Researcher: The target is 2'-5'-oligoadenylate synthase 1-like isoform X2, from Monodontidae.

Target sequence: MRRGKKLPPQYALELLTVYAWEQGSMETGFSTAQGFQTVLELVLKHQHLCIYWEKYYDFENPIIGQYLRRQLAKPRPVILDPADPTGNVAGKDPYSWQLLAQESTV

Starting minibinder: SNPLMVVVYIFFKFLIKKNIKNIKKDPKKVLKQAKEMRSSAKEMLKGSTDKKDRKMLKSLIKDSSKLIKIAQN

In silico complex, binder last:
């Protein structure tokens, strides 16, 4: 069984890590342990994840904005690349998120 | 190999990159975070038997130790 079939896309996990750190670093006393715990909590909530960086996308453009809003309305998880919003980086295999979430519940 | 270890590795590599960028501006913060990373990686290494996982953890310990030395100077 190939390793990639058991995990969400690596780039999605990298973006999730950035998001977790941004969410936590605004809090006083945020630590590395809290950052990692936030990553695990987000994995557990994969069915509710909708992650994007509003300032990097042109929502005001009629064509681009309509496309972005359609992406954000899709089944979760949704993670949009700040550099390239052409697709959901969270992937085409929601089963991989379920498997990782199982590993994260302990 | 443990799938969760890949997440740990991605997370710690992210922190190492961030601390490299911040080392001149805030070496005290870099020192604190690098010590936390090294301590965590050493604890995980004690409990790890998988060859690939141990290699990833040793790499993180090496990178963290390098940051600690730079931040102390």
């Amino acid at each position: 069984m190939r390793r990639g079939k058991k995990l969400p896309p690596q780039y999605a996990l990298e973006l999730l890590t950035v998001y977790a750190w941004e969410q936590g670093s605004m809090e006083t006393g945020f630590s590395t342990a809290q950052g990692f715990q936030t990553v695990l909590e987000l994995v557990l909530k994969h069915q509710h994840l909708c992650i994007y960086w509003e300032k990097y996308y042109d929502f005001e453009n009629p064509i681009i904005g309509q496309y972005l809003r359609r992406q954000l309305a899709k089944p979760r998880p949704v993670i949009l690349d700040p550099a390239d919003p052409t697709g959901n980086v969270a992937g085409k295999d929601p089963y991989s998120w379920q498997l990782l979430a199982q590993e994260s519940t302990v | 190999s443990n799938p969760l270890m890949v997440v740990v590795y991605i997370f710690f590599k992210f922190l190492i990159k961030k601390n490299i960028k911040n080392i001149k501006k805030d070496p005290k913060k870099v020192l604190k975070q690098a010590k936390e990373m090294r301590s965590s990686a050493k604890e995980m290494l004690k409990g790890s038997t998988d060859k690939k996982d141990r290699k990833m953890l040793k790499s993180l310990i090496k990178d963290s130790s390098k940051l600690i030395k730079i931040a102390q100077n």

Modeller: All structures and binding changes here are computed predictions, not measurements.

Researcher: What does p.Leu4Phe do? The binder's Leu4, in helix 1, only grazes the target's Leu40, Glu103 and Ser104.

Modeller: That design ranks worse than the start, which remains the current lead. No reliable binding arrangement emerges; the ring may be too bulky here.

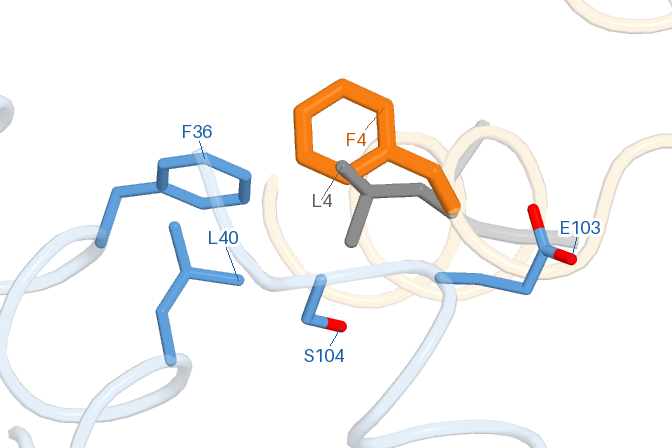
Close-up of p.Leu4Phe (old side chain gray, new orange) with target Phe36, Leu40, Glu103 and Ser104 in blue. Dashes in these pictures mark polar contacts in a single prediction; the discussion ignores those that don't recur across predictions.

Researcher: And p.Phe11Tyr? Phe11, also in helix 1, lies against target Thr17, Thr32, Gly35, Phe36 and Val39.

Modeller: It ranks about level with the current lead and is set aside. Tyrosine keeps those contacts and hydrogen-bonds to the target backbone at Thr32 and Phe36. The cost of taking its hydroxyl out of water may cancel that gain.

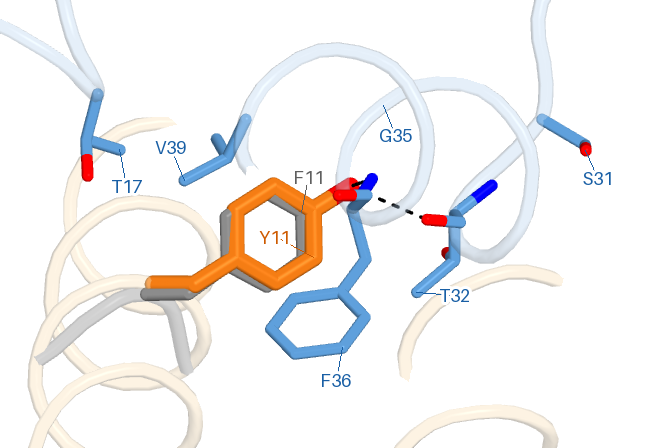
p.Phe11Tyr with target Thr17, Thr32, Gly35, Phe36 and Val39.

Researcher: The binder's Val8 touches target Phe36. What about p.Val8Ile?

Modeller: Predicted binding is essentially unchanged, so valine stays. Isoleucine meets the same ring, and its extra carbon finds no new partner.

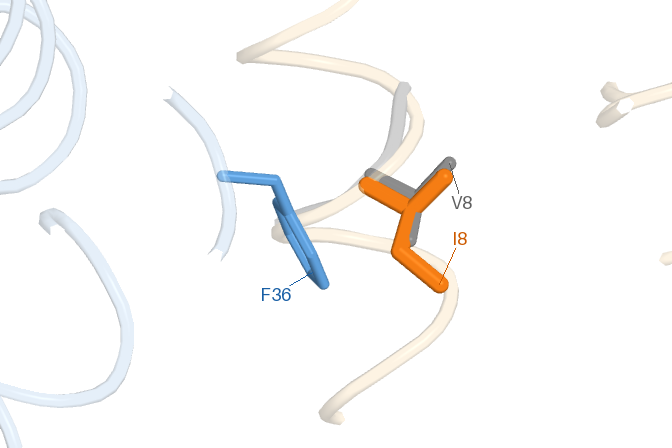
p.Val8Ile beside target Phe36.

Researcher: Does p.Phe11Trp make a difference, replacing the ring that sits between target Thr17 and Phe36?

Modeller: Hardly any in silico, and the current lead stands. Tryptophan reaches target Trp21 and hydrogen-bonds to the backbone of Thr32, but the binder's Leu15 loses Trp21. It looks like an even trade.

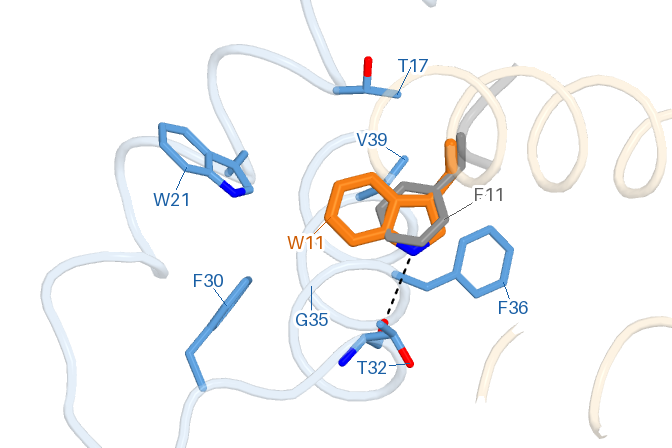
p.Phe11Trp with target Thr17, Trp21, Thr32 and Phe36.

Researcher: How does p.Phe11Met fare, with a flexible chain in that same pocket?

Modeller: It ranks about the same and isn't adopted. Methionine touches only target Phe36 and Val39, while binder Phe14 loses target Trp21 and binder Leu15 loses target Thr32. The contacts don't explain the tie, though a sizeable hydrophobic chain may suffice.

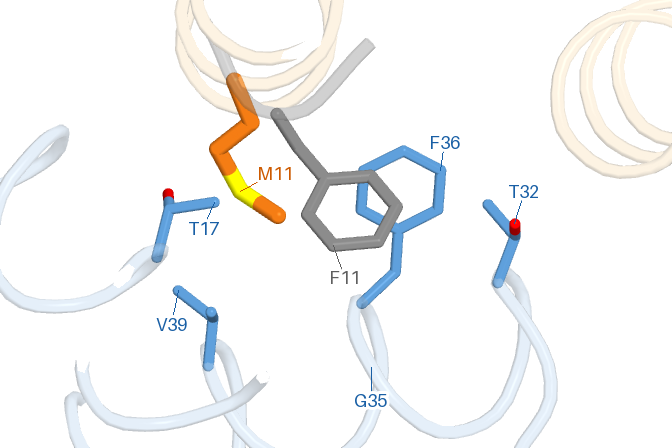
p.Phe11Met with target Thr17, Thr32, Phe36 and Val39.

Researcher: Take p.Ile10His. The binder's Ile10 rests on Leu13 and Glu14 in a target helix.

Modeller: This is a far poorer predicted binder than the current lead, with no dependable placement on the target. A polar ring is probably a bad substitute for hydrocarbon next to Leu13.

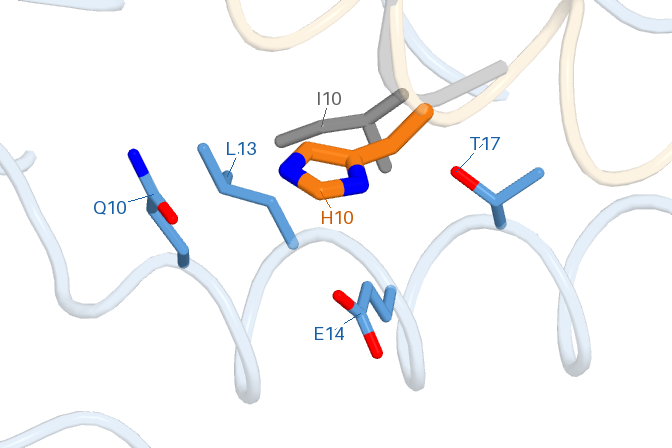
p.Ile10His with target Gln10, Leu13, Glu14 and Thr17.

Researcher: Pro3, at the start of binder helix 1, contacts target Leu7 and Glu103. What happens with p.Pro3Asn?

Modeller: The ranking barely moves, so proline stays. Asparagine keeps both contacts and hydrogen-bonds to Glu103, as does the backbone of binder Leu4. Bonds at this edge may be too exposed to water to add much.

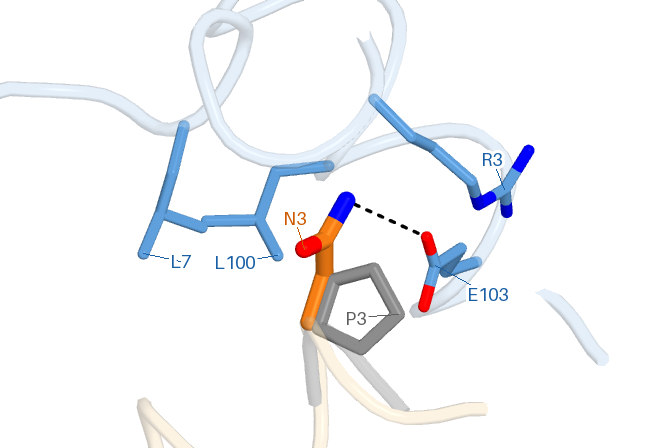
p.Pro3Asn with target Leu7, Leu100 and Glu103.

Researcher: What about p.Val8Ala, changing the valine against target Phe36?

Modeller: It outperforms the start in silico and becomes the current lead. Alanine still touches Phe36. Binder Leu4 now settles against target Glu103, and binder Gln33 against target Trp21 and Thr32. Compared with branched valine or isoleucine, alanine may let the binder sit closer, and it also favors a helix.

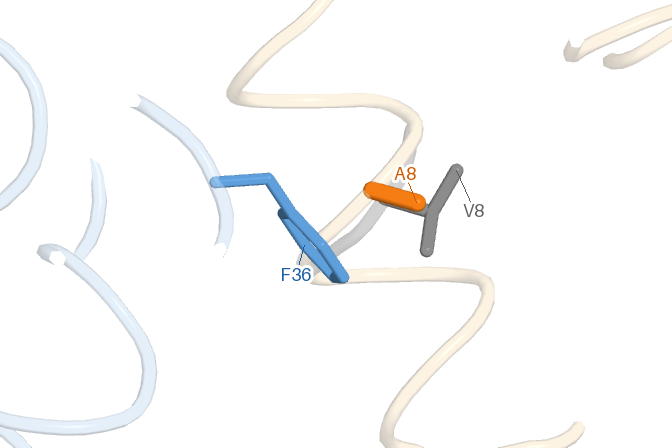
p.Val8Ala beside target Phe36.

Researcher: On that background, Phe11 contacts target Thr17, Thr32, Gly35 and Phe36. How does p.Phe11Ala compare?

Modeller: It is predicted to impair binding and is dropped. Alanine reaches only Thr17 and Phe36, and the binder shifts. Its Val7 picks up target Leu13 and Leu40, and its Ile10 swaps target Glu14 for Gln10, while its Leu4 and Ala8 lose their hold on Glu103 and Phe36. A methyl group probably leaves the pocket underfilled.

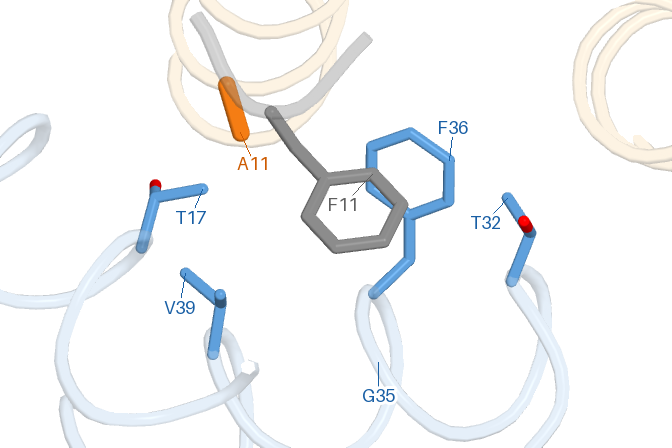
p.Phe11Ala with target Thr17, Thr32, Gly35 and Phe36.

Researcher: Lys18, late in binder helix 1, leans on target Trp21. And p.Lys18Pro?

Modeller: The design ranks far below the current lead and has no trustworthy bound structure. Proline lacks the backbone NH that a helix needs, so it probably distorts this one, besides removing the long chain that lay against Trp21.

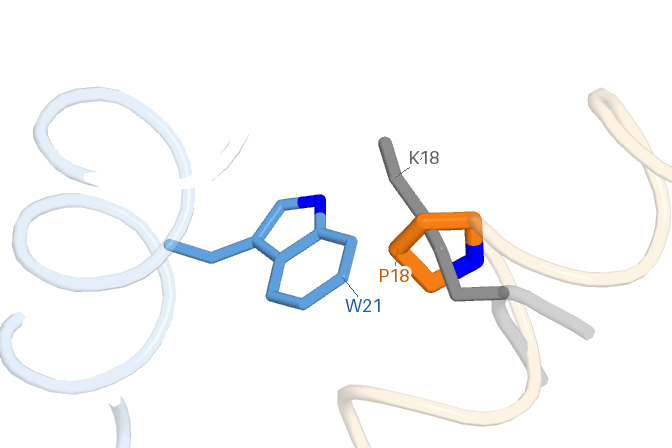
p.Lys18Pro beside target Trp21.

Researcher: What does p.Phe11Asn do in place of the ring contacting target Thr17, Thr32, Gly35 and Phe36?

Modeller: It badly underperforms the current lead in silico, and its position on the target is uncertain. Asparagine is both short and polar. Since tyrosine, tryptophan and methionine are tolerated and alanine is not, the pocket seems to need hydrophobic bulk.

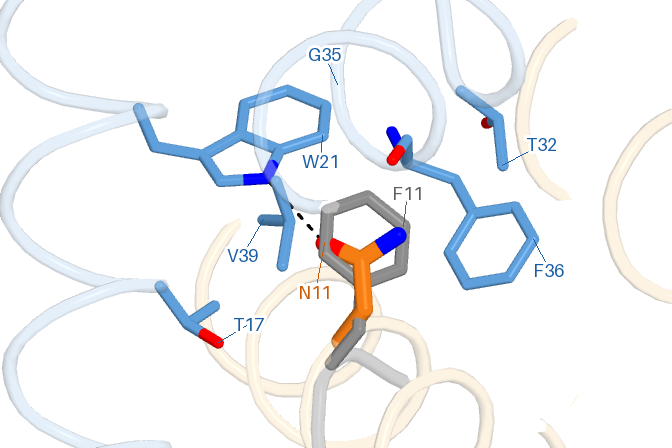
p.Phe11Asn with target Thr17, Thr32, Gly35 and Phe36.

Researcher: The binder's Phe14 covers target Thr17, Val18 and Trp21. What about p.Phe14Tyr?

Modeller: That is a better predicted binder, and it takes over as the current lead, keeping Ala8. Tyrosine has the same partners, so the contacts don't account for the gain. Perhaps its hydroxyl suits a partly exposed site while the ring preserves the packing.

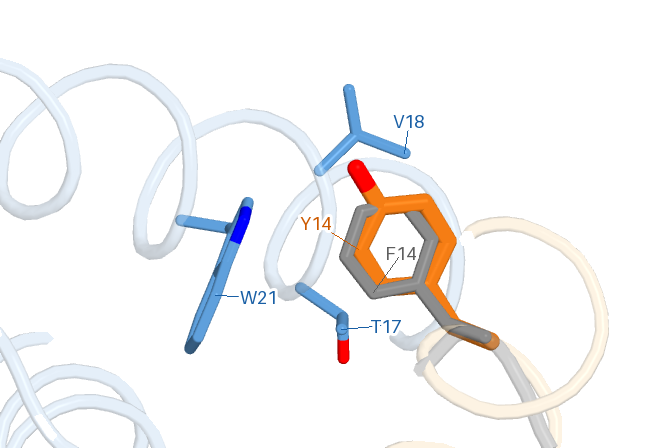
p.Phe14Tyr with target Thr17, Val18 and Trp21.

Researcher: Binder Leu4 now lies against target Glu103 and Ser104. How does p.Leu4Ala do?

Modeller: It ranks far worse, so leucine stays. No convincing complex is predicted. Alanine may be too short to brace this end of the binder against the target helix.

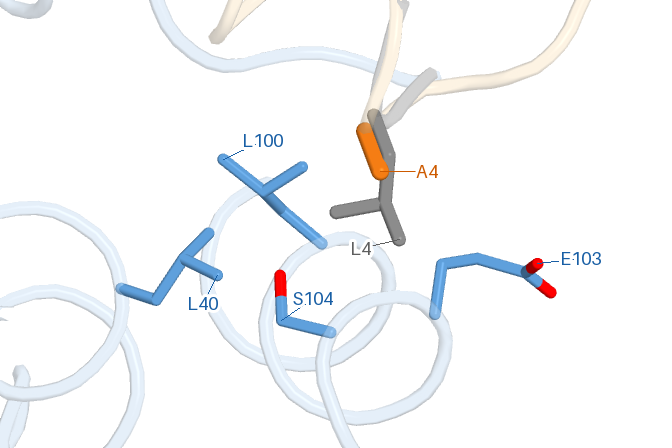
p.Leu4Ala with target Leu40, Leu100, Glu103 and Ser104.

Researcher: And p.Leu4Phe on the current lead, replacing that same leucine beside target Glu103 and Ser104?

Modeller: It underperforms in silico here too and isn't kept. The ring contacts target Phe36 and Leu40 instead of Glu103 and Ser104. With both smaller and larger residues doing worse, leucine's size and shape appear to fit best.

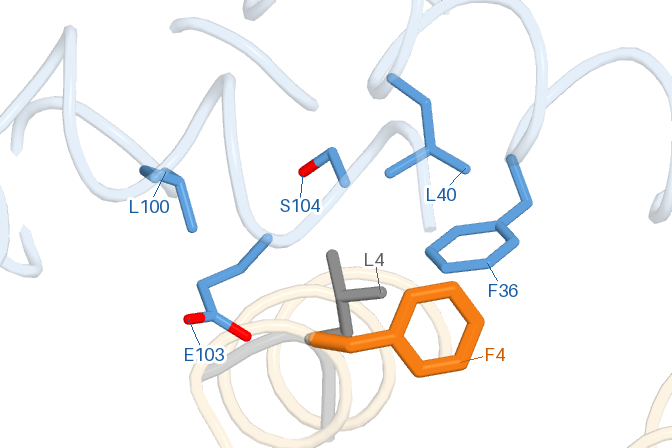
p.Leu4Phe with target Phe36, Leu40, Glu103 and Ser104.

Researcher: In binder helix 2, Glu36 touches target Ser31 and Thr32, hydrogen-bonding to Thr32's side chain and backbone. What does p.Glu36Met do?

Modeller: It is predicted to impair binding severely, leaving the current lead in place. Methionine retains only Ser31, although binder Ile10 gains target Gln10 and binder Phe12 gains target Thr32. The likely cause is that methionine cannot replace the carboxylate's hydrogen bonds.

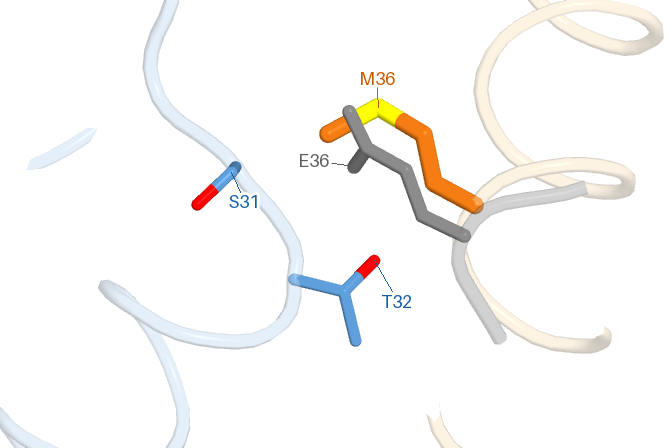
p.Glu36Met with target Ser31 and Thr32.

Researcher: Gln33, also in binder helix 2, touches target Trp21. What about p.Gln33His?

Modeller: This design ranks better and becomes the current lead. Histidine contacts Trp21 and Thr32 and hydrogen-bonds to the backbone of Phe30 in a target loop, while binder Met37 gains target Thr32. Its ring probably suits this spot because it can both pack and bond.

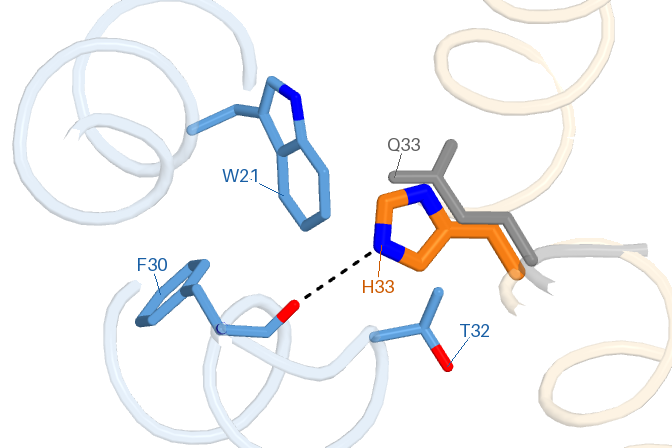
p.Gln33His with target Trp21, Phe30 and Thr32.

Researcher: Which design is best overall?

Modeller: The one carrying p.Val8Ala + p.Phe14Tyr + p.Gln33His. It is a far better predicted binder than the start, and its interface is modelled with confidence.

Final sequence: SNPLMVVAYIFFKYLIKKNIKNIKKDPKKVLKHAKEMRSSAKEMLKGSTDKKDRKMLKSLIKDSSKLIKIAQN

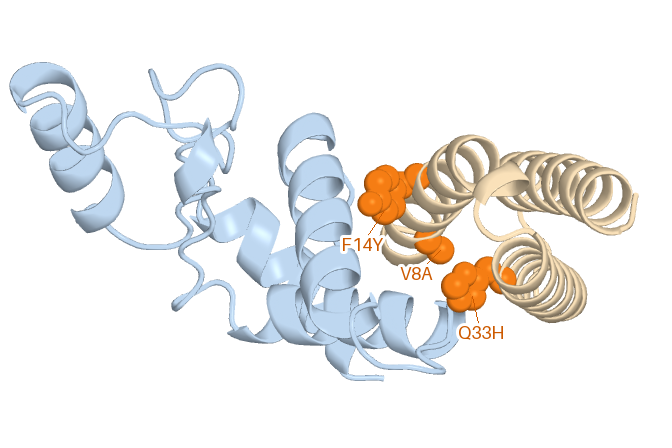
The final complex, with the target pale blue, the binder pale orange and the side chains that differ from the start as orange spheres.

Researcher: So what does this target want from a binder?

Modeller: The predictions favor a largely hydrophobic face on binder helix 1. Position 11 needs a large, mostly nonpolar side chain for the pocket around target Thr17, Gly35 and Phe36. Among the residues tried, leucine does best at 4, near target Glu103; alanine at 8, against target Phe36; isoleucine at 10, on target Leu13; and tyrosine at 14, over target Val18 and Trp21.

On helix 2, they favor polar groups that bond to the target around Phe30 and Thr32: histidine at 33 and glutamate at 36. Added hydrogen bonds from positions 3 and 11 bring no predicted benefit.

The mutations they disfavor are alanine or asparagine at 11, alanine or phenylalanine at 4, histidine at 10, proline at 18 and anything like methionine at 36 that gives up the bonds to target Thr32.